The target was the bacterial FAD assembly factor SdhE: MDRAEYERLRWRCIRRGLLELDLTLTKFLDQEFDKLTEPEVEAFKKLAELEDWDFLGLIVGGKELSDPHEAAVLAKLRKC

The starting binder was an antibody Fv: VH: QVQLVQSGAEVKKPGSSVKVSCKASGGSFSKYAIHWVRQAPGQGLEWIGRISALYGFINYNQKFKGRATITADKSTSTAYMELSSLRSEDTAVYYCARRGEDVNGILSYWGQGTLVTVSS VL: QIQLTQSPSSLSASVGDRVTITCSASSSVYNIYWYQQKPGKAPKAWIYYTDNLESGVPSRFSGSGSGTDYTLTISSLQPEDFATYYCQQIDSNSLTFGGGTKVEIK

The predicted pose of the binder on its target:
Amino acid sequence: MDRAEYERLRWRCIRRGLLELDLTLTKFLDQEFDKLTEPEVEAFKKLAELEDWDFLGLIVGGKELSDPHEAAVLAKLRKC
Amino acid sequence: QVQLVQSGAEVKKPGSSVKVSCKASGGSFSKYAIHWVRQAPGQGLEWIGRISALYGFINYNQKFKGRATITADKSTSTAYMELSSLRSEDTAVYYCARRGEDVNGILSYWGQGTLVTVSS
Amino acid sequence: QIQLTQSPSSLSASVGDRVTITCSASSSVYNIYWYQQKPGKAPKAWIYYTDNLESGVPSRFSGSGSGTDYTLTISSLQPEDFATYYCQQIDSNSLTFGGGTKVEIK
Repeated sequence: MDRAEYERLRWRCIRRGLLELDLTLTKFLDQEFDKLTEPEVEAFKKLAELEDWDFLGLIVGGKELSDPHEAAVLAKLRKC
Repeated sequence: QVQLVQSGAEVKKPGSSVKVSCKASGGSFSKYAIHWVRQAPGQGLEWIGRISALYGFINYNQKFKGRATITADKSTSTAYMELSSLRSEDTAVYYCARRGEDVNGILSYWGQGTLVTVSS
Repeated sequence: QIQLTQSPSSLSASVGDRVTITCSASSSVYNIYWYQQKPGKAPKAWIYYTDNLESGVPSRFSGSGSGTDYTLTISSLQPEDFATYYCQQIDSNSLTFGGGTKVEIK
């Protein structure tokens, strides 16, 4: 992912308007995002399209996702 | 074009229940939460709760805990709100609403409203 | 649960007046959203993320604020602006509305 694309993604992720989610995504983007594989980056982009309460619900809850790339990204998000 | 179409007006007795429907069209039903908001005559707006059909997440206003039940049927693109143990103060217009595609946190699409009258 | 208090609950104003409506939160909130509602109609989304106008909202409307104190301002009131305005917040637990401010013609 080039720098311009990353900065657009980052801006959309950290300014969603739900504080707990914006803080979690800021930490994830700072600490974990650069470690993702390309399929995991695409999985993160898909998860980031969710409504805030759904995305937060996945992060704070125990629901398991069947897609292995989404599951791997979610596991990292849950540690942030 | 997104549309939310609600069931018709209802007259109910105290102690009974009401179930209001909200059929969504023109968009991805399970991707977006359906919120329920009521407005008593001459009064303000009050959030009841919401459901997202994609992962089955439901959130309720604490005030309605134990009386409101929000459900969804993906096959008909329809959300439901049931309110039990009705009282006269539950007389209100009940709305379903959904966010727009680009902005979280605000409700951009609203149903036409369903008047529920609770009287003896 | 966060409570939103709007002031005033109603006001009378003339066309051309500058109108300011306040929304005070019981504790700090991240953003305030605003709706316009006319009698017999569903609310319309009006301002999001505190200061962003929805599409089609005239530029005479503005929003501002932070922490617990937020405002909606109409710089020069027009006949179509006579309505009730509601503020709203959303956090990880709930979505809450203010009590509304009715703007009436003088």

Residues were numbered sequentially along each chain, not by an antibody scheme. All structures and effects described here were predicted by modelling, and none was measured experimentally.

The site comprised an acidic stretch around target Trp53, a neighbouring surface around Leu58, and the segment from Arg15 to Asp22. Heavy-chain Trp47, Arg50 and Asn59 and light-chain Ile90 surrounded Trp53, while heavy-chain Arg99, Asn104 and Ser52 engaged target Glu51, Asp52 and Asp54, respectively. Heavy-chain Tyr55 and Phe57 covered the Leu58 surface, and light-chain Tyr30 lay across target Gly17, Leu18 and Leu19, hydrogen-bonding to Asp22.

The first step combined heavy-chain Y32I and F57Y. Tyr32 in CDR-H1 had grazed target Glu51, and Phe57 in CDR-H2 had rested against target Asp54, Gly57 and Leu58. The pair was expected to reduce affinity greatly. Ile32 remained peripheral, Tyr57 retained only Asp54, and heavy-chain Asn104 lost its hydrogen bond to target Asp52. Either the missing ring or the added hydroxyl could have disturbed the fit.

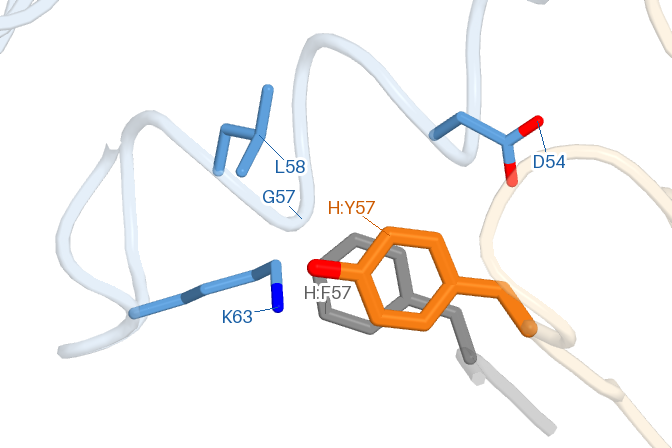
Heavy-chain F57Y, with the old side chain in gray, the new one in orange, and target Asp54, Gly57, Leu58 and Lys63 in blue. Dashes in these pictures mark polar contacts in a single prediction; the text goes by what most predictions agree on, which may be fewer bonds.

Heavy-chain N104S was next paired with light-chain I90A. Asn104 in CDR-H3 had hydrogen-bonded to target Asp52, and Ile90 in CDR-L3 had packed against target Trp53. A large reduction in affinity was expected. Ser104 kept the bond and added another to the target Arg16 backbone, but Ala90 scarcely reached Trp53, which also lost contacts with heavy-chain Asn59 and light-chain Asp91. Poorer enclosure of the indole was a plausible cause.

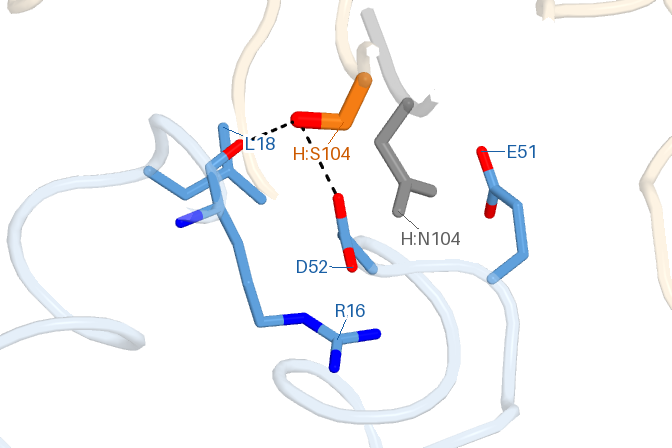
Heavy-chain N104S with target Arg16, Leu18, Glu51 and Asp52.

Heavy-chain R50K and S52N altered CDR-H2, where Arg50 had lain against target Trp53 and formed a salt bridge with Asp54, to which Ser52 hydrogen-bonded. These mutations were expected to reduce affinity. Lys50 preserved the bridge without the packing, Asn52 only brushed target Leu50, and heavy-chain Tyr55 withdrew from target Leu58 and Lys63. New contacts elsewhere apparently did not compensate.

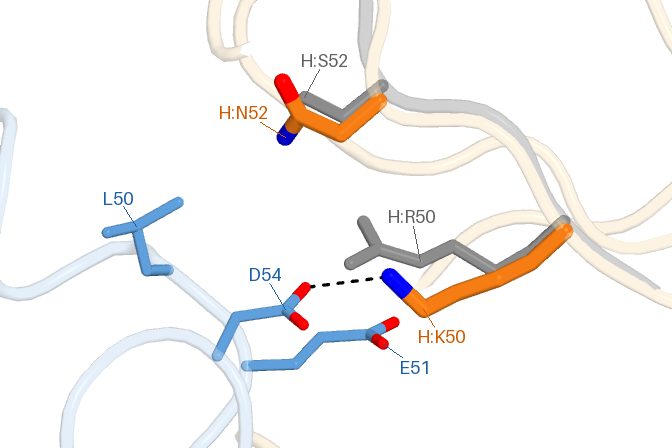
Heavy-chain R50K and S52N near target Leu50, Glu51 and Asp54, with the old binder laid onto the new pose.

Heavy-chain F57Y then returned alongside light-chain D91E. Phe57 had covered the target Leu58 surface, and the Asp91 backbone had hydrogen-bonded to target Trp53. Expected affinity fell sharply. Tyr57 held its contacts and reached target Lys63, whereas Glu91 lost the backbone bond and light-chain Ile90 ceased packing against Trp53. This suggested a disturbed CDR-L3, although a cost from the tyrosine could not be excluded.

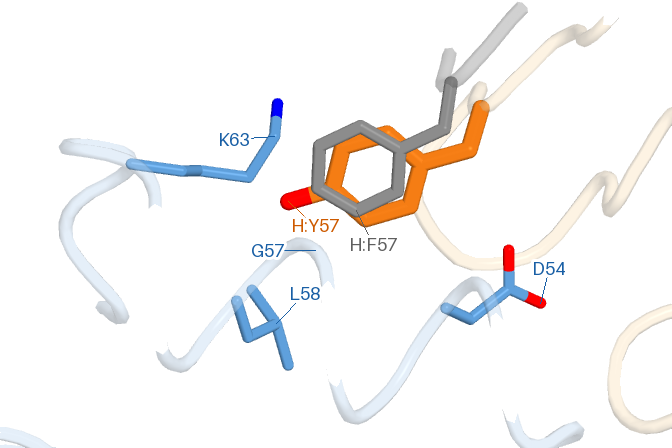
Heavy-chain F57Y with target Asp54, Gly57, Leu58 and Lys63.

Another step joined heavy-chain L54K and N104S. Leu54 in CDR-H2 had made glancing contact with target Leu50, while Asn104 had bonded to target Asp52. The combination was expected to enhance affinity and replaced the starting Fv as the best design so far. Ser104 retained its bond, the backbones of Lys54 and heavy-chain Tyr55 bonded to target Asp54, and heavy-chain Ser52 settled against Trp53 and Asp54. Backbone amides are good partners for a carboxylate, which may have outweighed losses that included the salt bridge from heavy-chain Arg50.

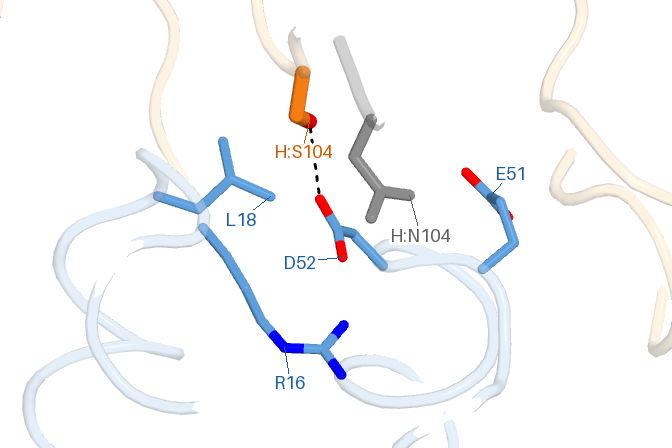
Heavy-chain N104S with target Arg16, Leu18, Glu51 and Asp52.

On this background, heavy-chain Y32P was combined with light-chain Y49W. Tyr32 had skimmed target Glu51, and Tyr49 in CDR-L2 had hydrogen-bonded to the target Arg16 backbone. The step was expected to reduce affinity substantially. Trp49 traded that bond for packing against target Arg15 and Arg16, and heavy-chain Ser52 and Lys54 lost their recently gained contacts. Either the missing hydroxyl or proline's backbone constraint may have contributed.

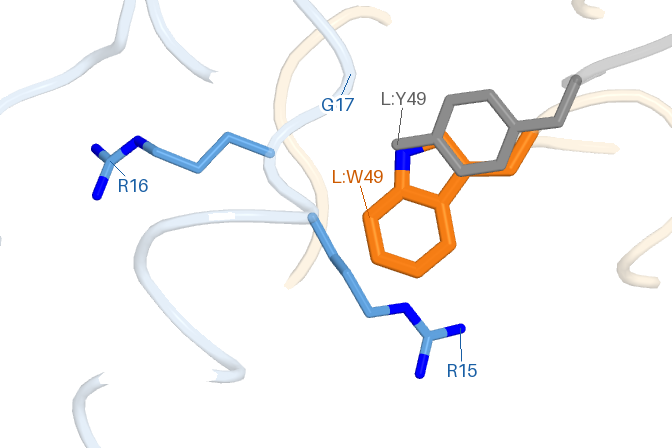
Light-chain Y49W with target Arg15, Arg16 and Gly17.

Heavy-chain Y32K alone replaced the tyrosine bordering target Glu51. Affinity was expected to drop steeply. Lys32 hardly engaged target Glu49 or Glu51, and heavy-chain Ser52 and Lys54 lost the same contacts, although the Arg50 salt bridge returned. The aromatic ring may therefore have supported the arrangement of the loops in a way that a complementary charge could not.

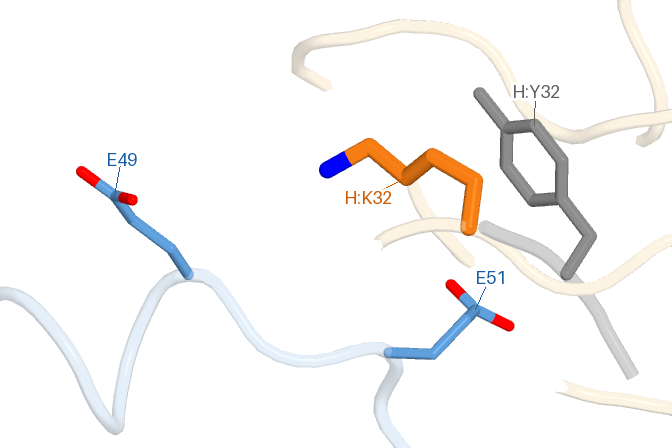
Heavy-chain Y32K with target Glu49 and Glu51.

Heavy-chain A53K and light-chain D91K introduced lysines where Ala53 had lightly touched target Glu51 and Asp54, and Asp91 had grazed target Trp53. They were expected to reduce affinity severely. The complex could not be modelled reliably, so no new contacts could be assigned, and crowding by the longer side chains remained a conjecture.

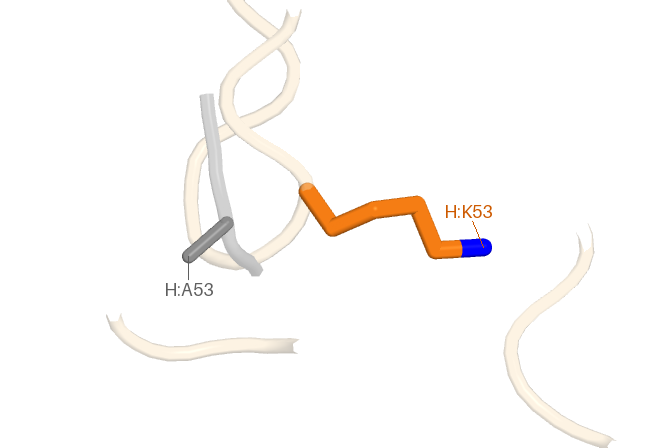
Heavy-chain A53K, with the old binder laid onto the new pose and no target residue close enough to draw.

Heavy-chain A53G and E101K followed. Ala53 had sat at the edge of target Glu51 and Asp54, while Glu101 in CDR-H3 had lacked a persistent partner. An enhancement of affinity was expected, and both mutations were carried forward. Neither new residue made firm contact, but heavy-chain Tyr32 and Arg99 closed against Glu51, with Arg99 forming a salt bridge. Glycine may have eased the CDR-H2 turn, and the charge reversal may have suited the acidic site; their contributions were not separated.

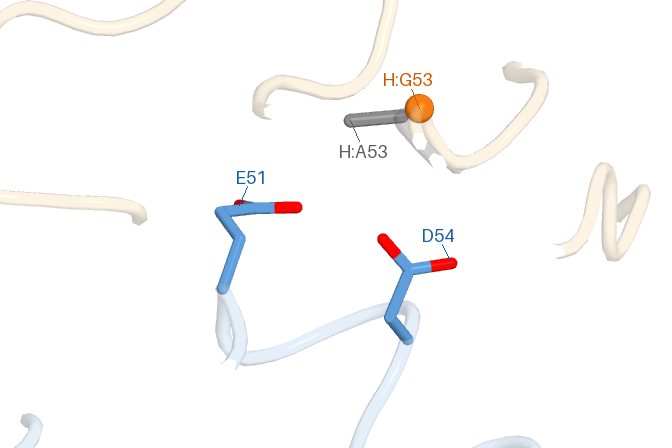
Heavy-chain A53G with target Glu51 and Asp54.

Heavy-chain F57R was then paired with light-chain S92H. Phe57 had contacted target Asp54, Gly57, Leu58 and Lys63, and Ser92 in CDR-L3 had hydrogen-bonded to target Glu20. The expected result was a large loss of affinity. No dependable binding orientation emerged, so contacts could not explain it, although arginine seemed a poor substitute for a ring covering a largely nonpolar patch.

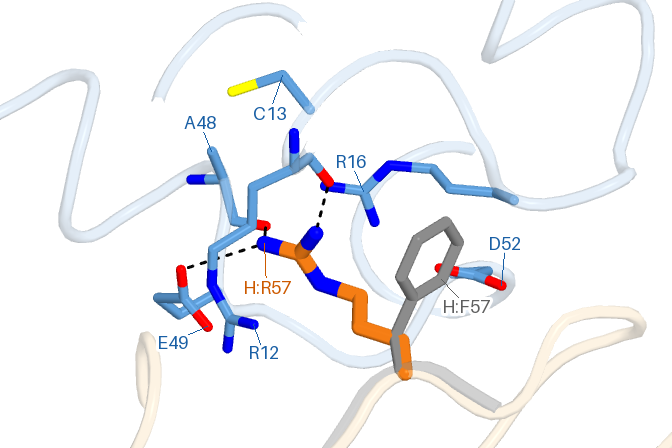
Heavy-chain F57R near target Arg12, Cys13, Arg16, Ala48, Glu49 and Asp52, with the old binder laid onto the new pose.

The next step made heavy-chain K31N and light-chain S92Y. Lys31 in CDR-H1 had loosely approached target Glu49, Glu51 and Asp54, while Ser92 had bonded to target Glu20. Together they were expected to reduce affinity. Tyr92 bonded to Glu20 through its backbone and spread over target Trp53, Leu56, Gly57 and Val60, but heavy-chain Tyr32 and Arg99 lost their hold on Glu51. The added packing apparently did not repay that loss.

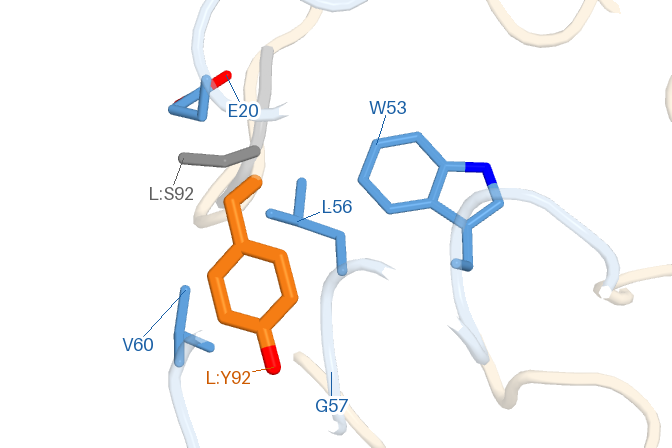
Light-chain S92Y with target Glu20, Trp53, Leu56, Gly57 and Val60.

Light-chain S94T changed a CDR-L3 residue that had no stable contact with the target. Expected affinity was essentially unchanged, and the mutation was not retained. Thr94 also lacked a partner, so its extra methyl group probably lay outside the interface.

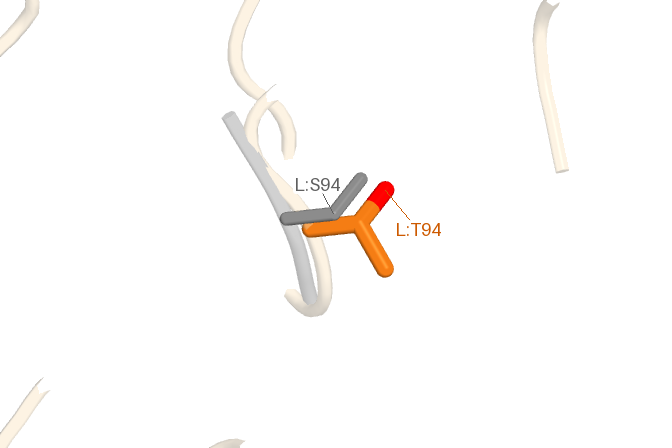
Light-chain S94T, with no target residue close enough to draw.

Heavy-chain R50L replaced an arginine that, in the best design so far, lay against target Trp53 without its original salt bridge. This mutation was expected to enhance affinity and was kept. Leucine maintained the packing, while heavy-chain Ser104 gained a bond to the target Arg16 backbone and some packing at target Asp52 and Gly17 was lost. Leucine plausibly covered the indole without the cost of burying a charge.

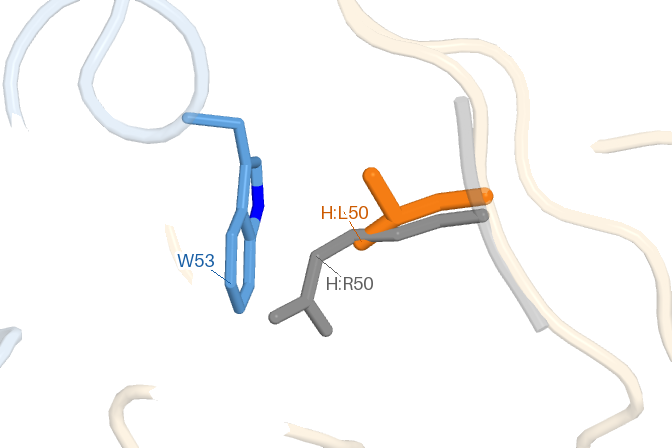
Heavy-chain R50L with target Trp53.

Heavy-chain K54I altered a residue whose backbone had bonded to target Asp54. No appreciable change in affinity was expected, and lysine stayed. Ile54 preserved the bond and added packing against target Leu50 and Asp54, consistent with the backbone mattering more here than the positive charge.

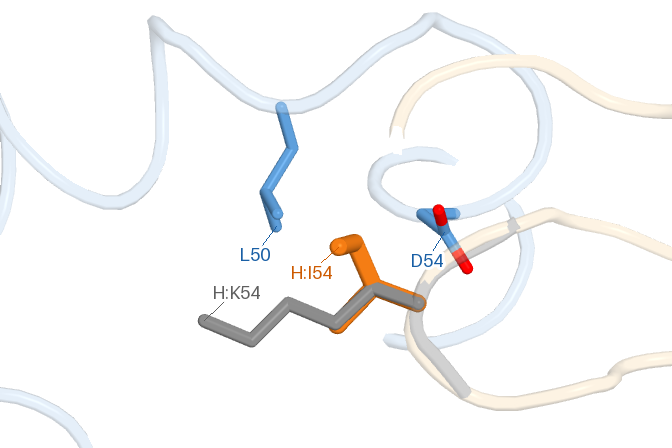
Heavy-chain K54I with target Leu50 and Asp54.

Heavy-chain N59S and S104T were made together. Asn59 in CDR-H2 had brushed target Trp53, and Ser104 had bonded to target Asp52 and the Arg16 backbone. The pair was expected to leave affinity about the same and was not adopted. Ser59 made no lasting contact, while Thr104 kept the Asp52 bond, lost that to Arg16 and packed against target Leu18 and Asp52, perhaps an even exchange.

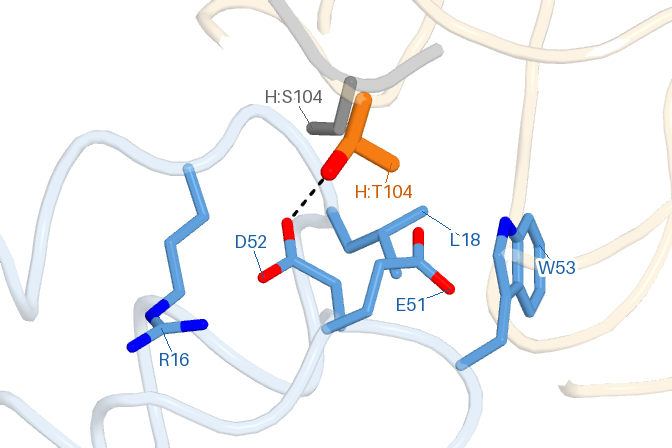
Heavy-chain S104T with target Arg16, Leu18, Glu51, Asp52 and Trp53.

The best design overall carried heavy-chain R50L, A53G, L54K, E101K and N104S, which together were expected to enhance affinity greatly over the starting Fv. Its interface was predicted with confidence, and its sequence was: VH: QVQLVQSGAEVKKPGSSVKVSCKASGGSFSKYAIHWVRQAPGQGLEWIGLISGKYGFINYNQKFKGRATITADKSTSTAYMELSSLRSEDTAVYYCARRGKDVSGILSYWGQGTLVTVSS VL: QIQLTQSPSSLSASVGDRVTITCSASSSVYNIYWYQQKPGKAPKAWIYYTDNLESGVPSRFSGSGSGTDYTLTISSLQPEDFATYYCQQIDSNSLTFGGGTKVEIK

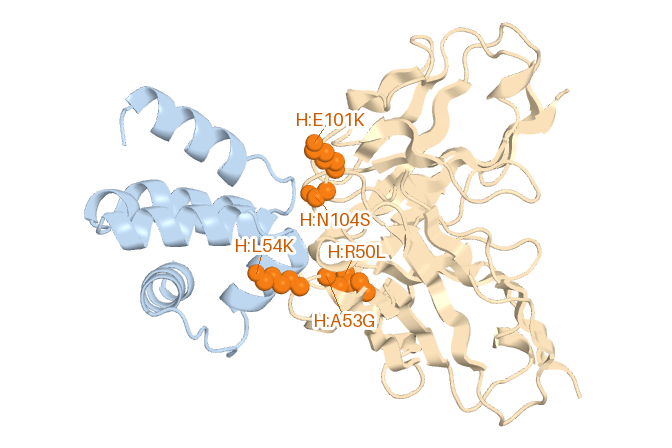
The whole final complex, with the target in pale blue, the binder in pale orange and side chains that differ from the start as orange spheres.

The predictions favored a binder that enclosed target Trp53 with aliphatic side chains, heavy-chain Leu50 and light-chain Ile90, while satisfying the surrounding carboxylates. Target Asp54 was held by heavy-chain Ser52 and the backbones of Gly53, Lys54 and Tyr55, with isoleucine equally acceptable at position 54. Target Glu51 was served by the heavy-chain Tyr32 ring, Ala33 backbone and Arg99 charge, and target Asp52 by a small hydroxyl residue at heavy-chain position 104. On the flanks, the models retained aromatic heavy-chain Tyr55 and Phe57 over target Leu58, and hydrogen bonds from light-chain Tyr30, Tyr49 and Ser92 to target Asp22, Arg16 and Glu20, respectively.

The clearest change to avoid was replacing heavy-chain Tyr32, even with a lysine beside acidic residues. On the less direct evidence of paired mutations, the predictions also disfavored larger residues at heavy-chain positions 52 and 53, more polar replacements for heavy-chain Phe57, and the substitutions tried at light-chain positions 49 and 90 to 92. Added positive charge or extra packing was not in itself enough to enhance predicted affinity.